Substitutions in a minibinder against a Leeia Sel1 repeat protein

The target is a Sel1 repeat family protein from Leeia, or possibly one domain of it.

Target sequence: MASSRLWNRYTLTALCILPVAALWGWQQLYVRGPSLSPAALSQQLQLAQAGDSKAMVALIQHYQLSVPGDPKQARYWMTQAADKGIAAWQYQLGNDLLREGQTASGCRYLTLAAAQGEEEARQLLAASPACAKPA

Starting binder sequence: MKGLLKIALFRLLTRLFAFNGEGEPKSYFDELYEKIKDDPEEFQRAMRRLRKKIESLPNPEDRKILLADLKEVQYAWFYENVA

Computed backbone of the complex, before any changes:
Amino acid sequence: MASSRLWNRYTLTALCILPVAALWGWQQLYVRGPSLSPAALSQQLQLAQAGDSKAMVALIQHYQLSVPGDPKQARYWMTQAADKGIAAWQYQLGNDLLREGQTASGCRYLTLAAAQGEEEARQLLAASPACAKPA
Amino acid sequence: MKGLLKIALFRLLTRLFAFNGEGEPKSYFDELYEKIKDDPEEFQRAMRRLRKKIESLPNPEDRKILLADLKEVQYAWFYENVA
């Protein structure tokens, strides 16, 4: 059976190549993380500059989770979201700033978040003696 | 590529509940998925709260596994809502 010999050779090659290609493709998705094409990035930048909250999340994720990432740009957009008054980002930025030792700024953002009803910000302020100064 | 968020989120919650000795996550999963699937503020809150819960677990290998699962949830949300 000549066709079965040819089938076995191509079948063995396909069995090795297909699993390797599938693992490589999965590894690229897994290792690369979320990334935006240049056109998609430009679009999300325009939307975020216009105040779109979903676009701000997309940019923060892109800069935080891409390989290589850009933590400075992630911080920039987290700060823009917090300064726009989005309480969830005010809490996140405030907590991060406290952990980094930027206590005055961290306490200020947590106070803003708590004033908007972020319970976790209120709890963190209560647990942070450095934020208890009245002045 | 629809359903990635559902799969990733359910996997995370199933393992988190198992590692924490809790029961089945189905009702919690249903409520959380509907809240976060297309709401960026609720998504950010959920990721923050899940991370805090994961980081409170005593076993560092469990934390490592669940933090990877959490990243896949963030990745899936990104693909369903942005890409």
């Amino acid at each position: 059976m000549a066709s079965s010999r040819l089938w076995n050779r191509y079948t063995l090659t396909a069995l090795c190549i297909l699993p390797v290609a599938a693992l490589w493709g999965w590894q690229q998705l897994y290792v690369r993380g979320p990334s935006l094409s240049p056109a998609a990035l430009s679009q999300q930048l325009q939307l975020a500059q216009a105040g779109d909250s979903k676009a701000m999340v997309a940019l923060i994720q892109h800069y935080q989770l891409s390989v290589p990432g850009d933590p400075k740009q992630a911080r920039y957009w987290m700060t823009q979201a917090a300064d726009k008054g989005i309480a969830a980002w005010q809490y996140q930025l405030g907590n991060d700033l406290l952990r980094e030792g930027q206590t005055a700024s961290g306490c200020r953002y947590l106070t803003l978040a708590a004033a908007q009803g972020e319970e976790e910000a209120r709890q963190l302020l209560a647990a942070s003696p450095a934020c208890a100064k009245p002045a | 590529m629809k359903g990635l968020l559902k799969i990733a989120l359910f996997r995370l919650l199933t393992r988190l509940f198992a590692f924490n000795g809790e029961g089945e996550p189905k009702s919690y999963f249903d409520e959380l998925y509907e809240k976060i699937k297309d709401d960026p503020e609720e998504f950010q809150r959920a990721m923050r709260r899940l991370r805090k819960k994961i980081e409170s677990l005593p076993n560092p290998e469990d934390r490592k596994i669940l933090l990877a699962d959490l990243k896949e949830v963030q990745y899936a949300w990104f693909y369903e809502n942005v890409a």

All structures and outcomes below are computed predictions, and none comes from a binding measurement.

Trial 1. Once R48V is made in binder helix 3, the predicted interaction is weakened. The model places neither the starting design nor this variant reliably on the target, so contacts cannot explain the difference. The starting design remains the baseline.

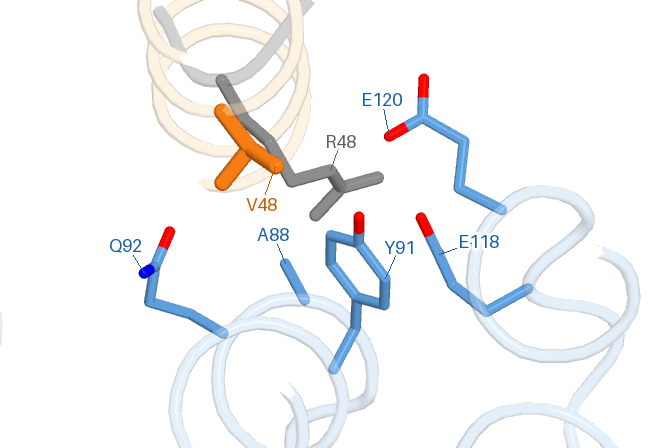
R48V near target A88, Y91 and Q92, with the old side chain in gray, the new one in orange and target residues in blue. Throughout, dashed lines are the polar contacts of just the one model drawn; only those that persist from model to model count as bonds in the text.

Trial 2. Introduced at the same position, R48N improves the predicted affinity and becomes the baseline. The binder now settles into a defined position, with N48 hydrogen-bonding to the backbone of target A88 and resting against Y91. A short amide may suit this site because it offers a hydrogen bond that valine cannot, without arginine's length and charge.

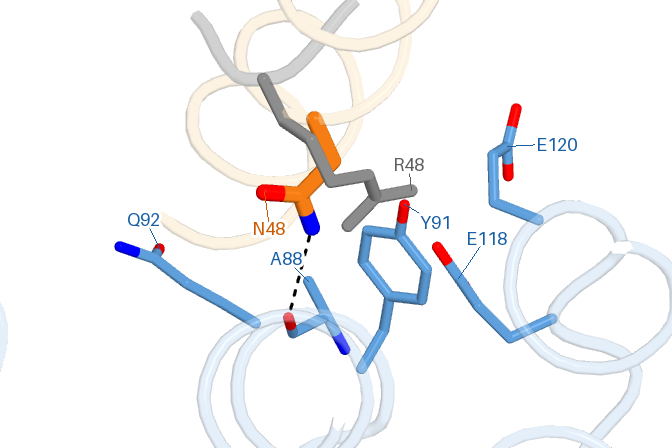
R48N with target A88, Y91 and Q92.

Trial 3. Modelled binding after R49L, in helix 3, stays about level, and the baseline is kept. Arginine forms a salt bridge with target E120, which leucine only grazes. Binder K52 picks up a salt bridge to E120, perhaps compensating, although binder Y79 and N81 lose hydrogen bonds.

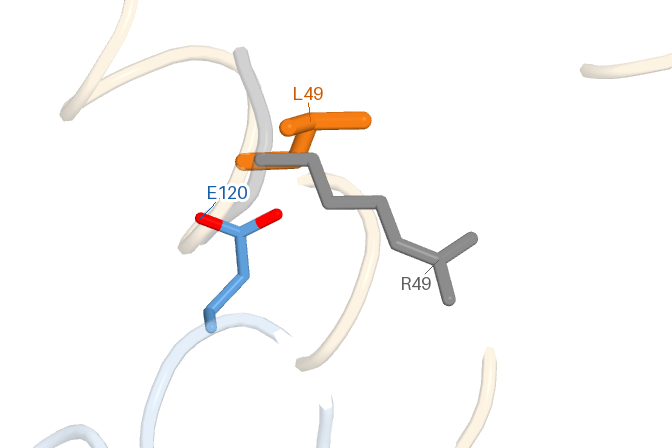
R49L with target E120.

Trial 4. For E24K, S56K and Q74E together, the predicted change is a large decrease in binding, and the set is dropped. In the baseline, binder E24 (loop) and S56 (helix 3) have no stable target contacts, and Q74 (helix 4) only brushes target Q61 and L65. The variant has no reliable placement, which these sparse contacts do not explain.

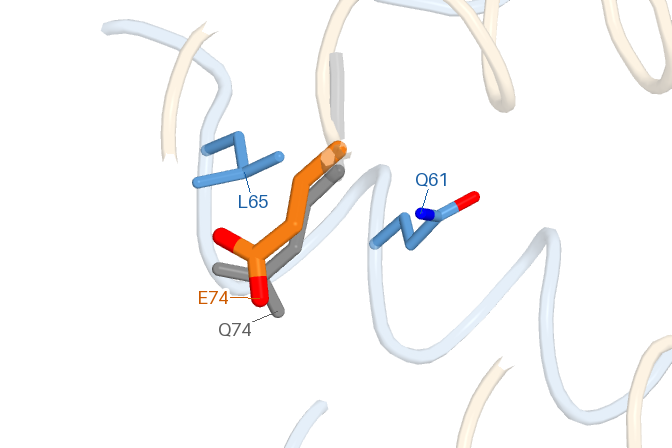
Q74E with target Q61 and L65.

Trial 5. The combination of E41F, Q74L and Y79I appears strongly unfavorable to predicted binding and is discarded. The model again cannot position the binder. In the baseline, binder E41 lies against target I86, and Y79 contacts target R32 and G33 and hydrogen-bonds to their backbone. Isoleucine cannot make those side-chain bonds, a plausible cost that this trial does not isolate.

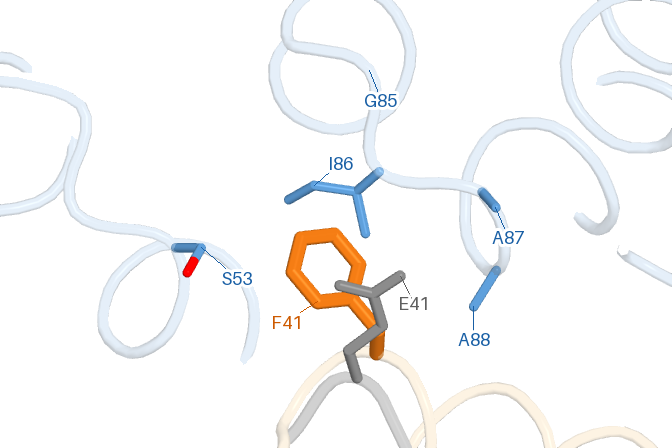
E41F with target S53, I86 and A88.

Trial 6. With Q44I in helix 3, the predicted interaction is strengthened, and this design becomes the baseline. Glutamine lies against target A88 and W89; isoleucine keeps both and adds V57. A branched hydrocarbon probably suits this nonpolar patch better than an amide. Binder F43 also reaches target V57, and binder E41 and E72 gain contacts with target S53 and Y30, respectively.

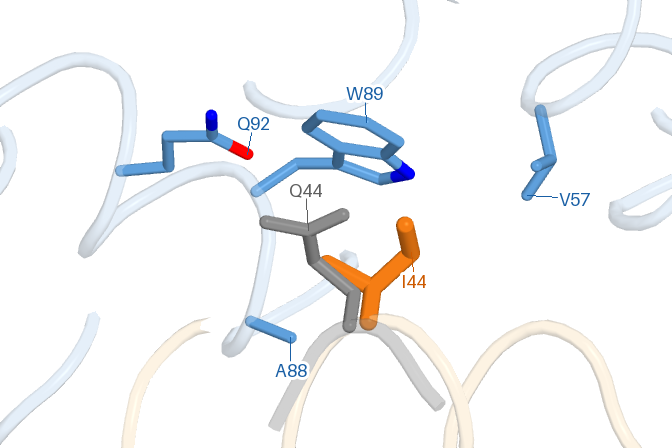
Q44I with target V57, A88 and W89.

Trial 7. Introduced together, E41L, E55M and E72I lower the predicted affinity and are not retained. Each removes a polar interaction. Binder L41 and I72 still touch the target but lack the glutamates' hydrogen bonds to target S53 and Y30, while M55 loses the salt bridge to target R99. New nonpolar contacts, including I72 with target W26, apparently do not make up for this.

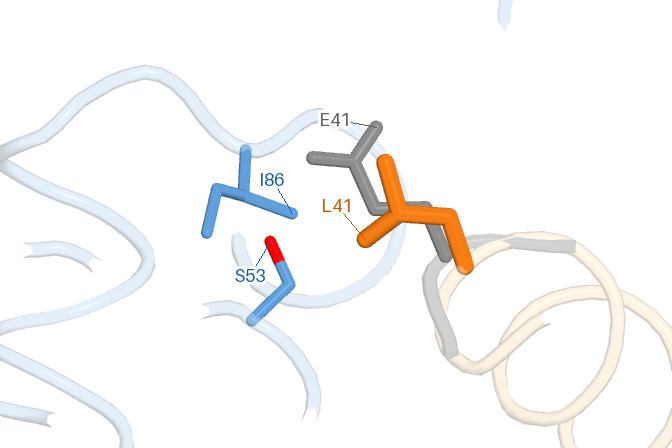
E41L with target S53 and I86.

Trial 8. Per the model, binding after R11K, E72A and Y75K moves upward, and all three enter the baseline. Binder K11, in helix 1, gains a hydrogen bond to target Y30. In helix 4, A72 gives up its predecessor's bond to Y30 but fits against both L29 and Y30. K75 hydrogen-bonds to the backbone of target L29 and R32, where tyrosine made only packing contacts. Binder N48 and D69 also gain bonds to target Q92 and Y30, respectively. No single substitution can be credited.

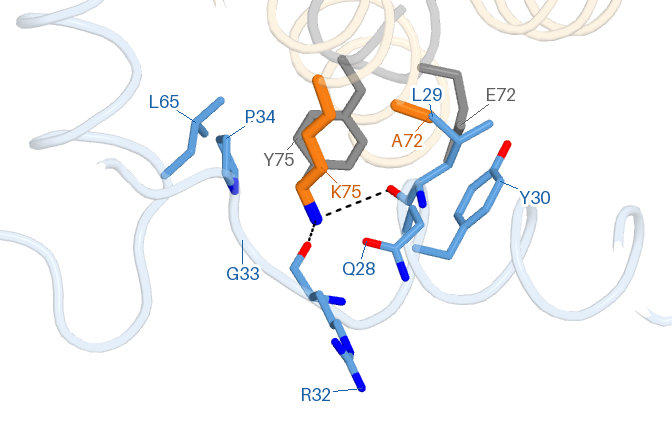
Y75K and E72A with target L29, Y30, R32 and P34.

Trial 9. The computed effect of L4F, E41D and A76Q is a large loss of binding, so the baseline stands. Binder L4 and, marginally, A76 touch target L29, whereas their larger replacements make no lasting contact. D41 trades packing on target I86 for a hydrogen bond to S53. Binder A72 also leaves L29, and the bonds gained by N48 and D69 disappear, suggesting a disturbed fit around L29 that spreads across the interface.

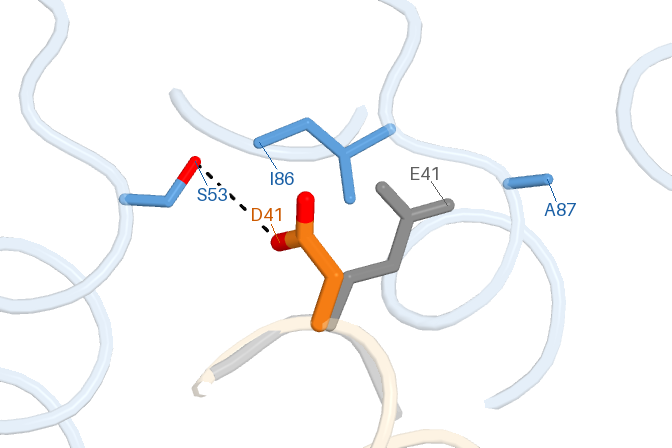
E41D with target S53 and I86.

Trial 10. Placed in helix 4, Q74E, W77F and V82W seem favorable to predicted binding and are carried forward. Binder V82 touches only target A58, while W82 covers K54, V57 and A58 and hydrogen-bonds to Q61. F77 withdraws from target V57, possibly making room for the new ring. E74 exchanges a backbone hydrogen bond to target Q61 for contact with L65. Q74E was also part of trial 4, so it is evidently tolerated in at least this setting.

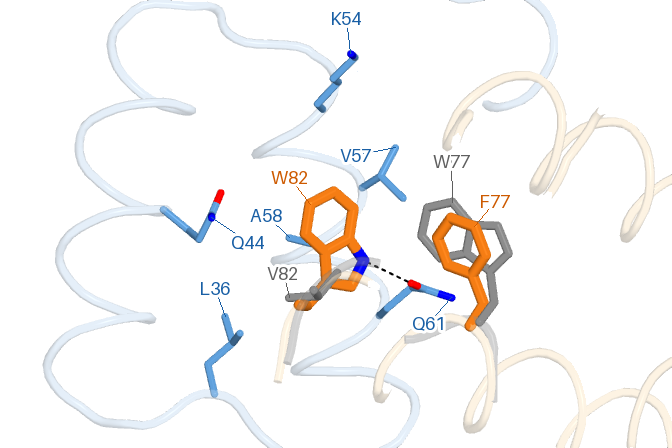
V82W and W77F with target K54, V57, A58 and Q61.

Trial 11. Once A72E, K75Y and W82L are made, the predicted interaction is severely undermined, and the set is rejected. Binder E72 loses alanine's contacts with target L29 and Y30, and Y75 lacks lysine's bonds to the target backbone. L82 touches only target L36, leaving the patch that tryptophan covers. Any of these could contribute.

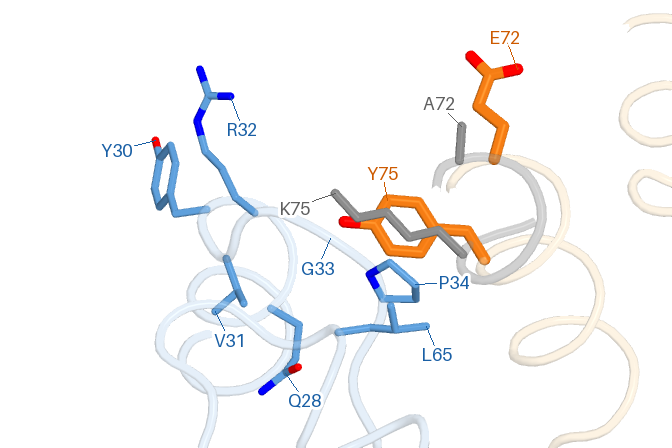
K75Y and A72E with target Y30, R32, P34 and L65.

Trial 12. Introduced alone, W82N sharply reduces the predicted affinity and is not kept. Like leucine, asparagine touches only target L36, giving up K54, V57, A58 and the hydrogen bond to Q61. Binder I44 also loses target V57, and N48 loses its bond to Q92. Together with the valine and leucine variants, this suggests that the site needs tryptophan's broad ring, perhaps along with its hydrogen-bond donor.

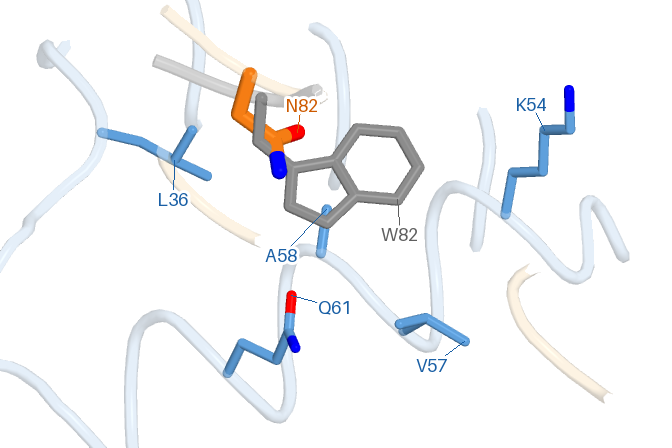
W82N with target L36, K54, V57, A58 and Q61.

Trial 13. Modelled binding after E55F, in helix 3, moves downward, leaving the baseline unchanged. The salt bridge to target R99 is lost, and phenylalanine finds no stable contact in its place. Binder K52 also leaves target E120. As with methionine in trial 7, a nonpolar side chain seems a poor replacement for the charge pair.

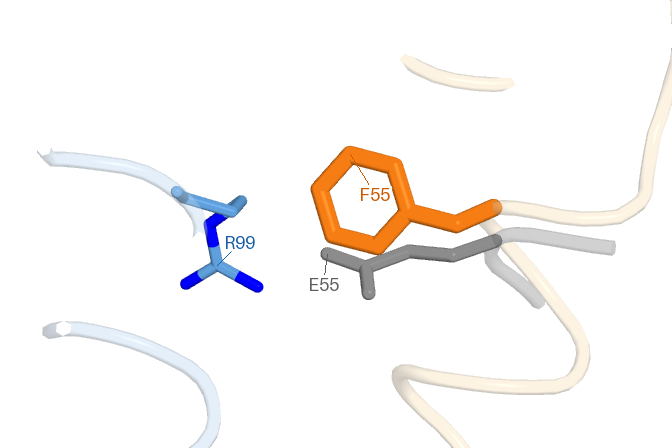
E55F with target R99.

Trial 14. For I44K, the model predicts a large decrease in binding, and isoleucine stays. The baseline side chain sits against target V57, A88 and W89, whereas the variant cannot be placed reliably. Burying a charge in this nonpolar patch is probably costly, consistent with neutral glutamine falling between isoleucine and lysine in its effect.

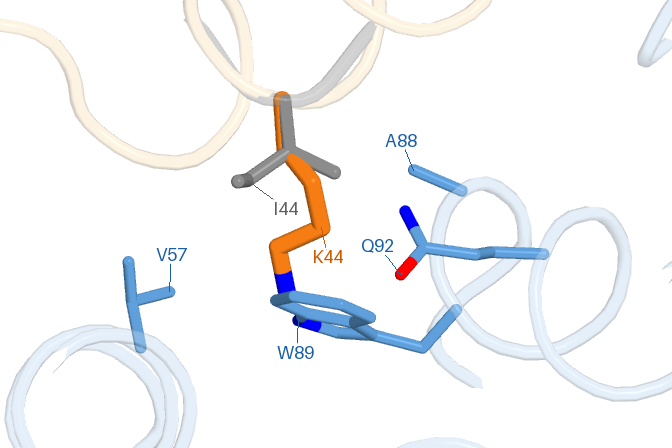
I44K, laid onto the baseline's pose, with target V57, A88 and W89.

Trial 15. In helix 4, F78Y appears strongly unfavorable to predicted binding and is dropped. Phenylalanine is surrounded by target P34, S35, L36, Q61, H62 and L65. Tyrosine gains a hydrogen bond to H62 but loses S35 and L65. The pocket may be too snug for the added hydroxyl, so the new bond could come at the expense of the ring's fit.

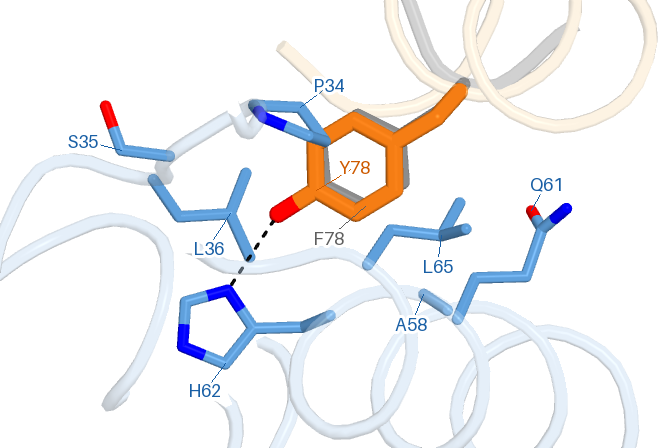
F78Y with target P34, S35, L36, H62 and L65.

Trial 16. Once K75E is made, the predicted interaction is weakened, and lysine is retained. Glutamate still touches target P34 and L65 but loses the hydrogen bonds to the L29 and R32 backbone. Lysine's amine can donate to backbone carbonyls, which a carboxylate cannot, and tyrosine does not reproduce the pair either. Binder L4 and A72 also lose target L29, and D69 loses its bond to Y30.

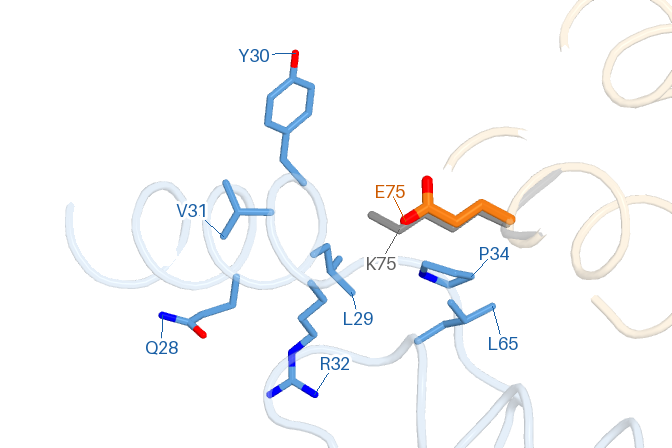
K75E with target L29, R32, P34 and L65.

The best design overall is that of trial 10, carrying R11K, Q44I, R48N, E72A, Q74E, Y75K, W77F and V82W. It has a confidently modelled interface and far better predicted binding than the start.

Final binder sequence: MKGLLKIALFKLLTRLFAFNGEGEPKSYFDELYEKIKDDPEEFIRAMNRLRKKIESLPNPEDRKILLADLKAVEKAFFYENWA

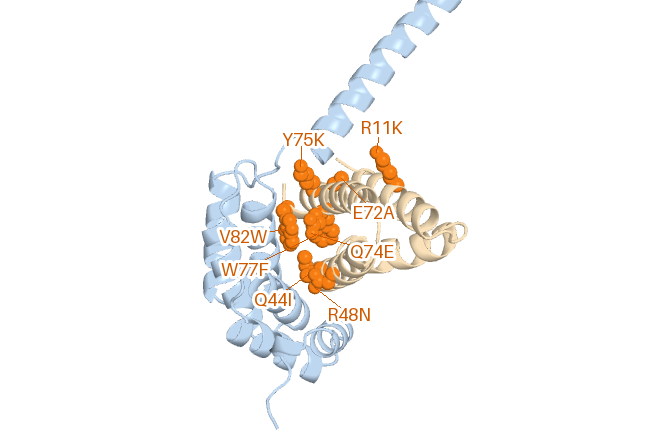
The whole final complex, with the target in pale blue, the binder in pale orange and side chains that differ from the start as orange spheres.

Against this target, the predictions favor an interface built on binder helices 3 and 4 with three hydrophobic anchors. These are isoleucine at 44 against target V57, A88 and W89; phenylalanine at 78 in the pocket around target P34, L36 and H62; and tryptophan at 82 across target K54, V57 and A58. Around them, the model favors asparagine at 48 for the target A88 backbone and Q92, glutamate at 55 for target R99, and lysine at 75 for the target L29 and R32 backbone. With less certainty, since they change only in combination, it prefers binder L4, A72 and Y79 near target L29, while position 49 tolerates either arginine or leucine. The predictions argue against a positive charge at 44, valine at 48, a nonpolar residue at 55, an acid at 75, a hydroxyl on the ring at 78 and a smaller side chain at 82.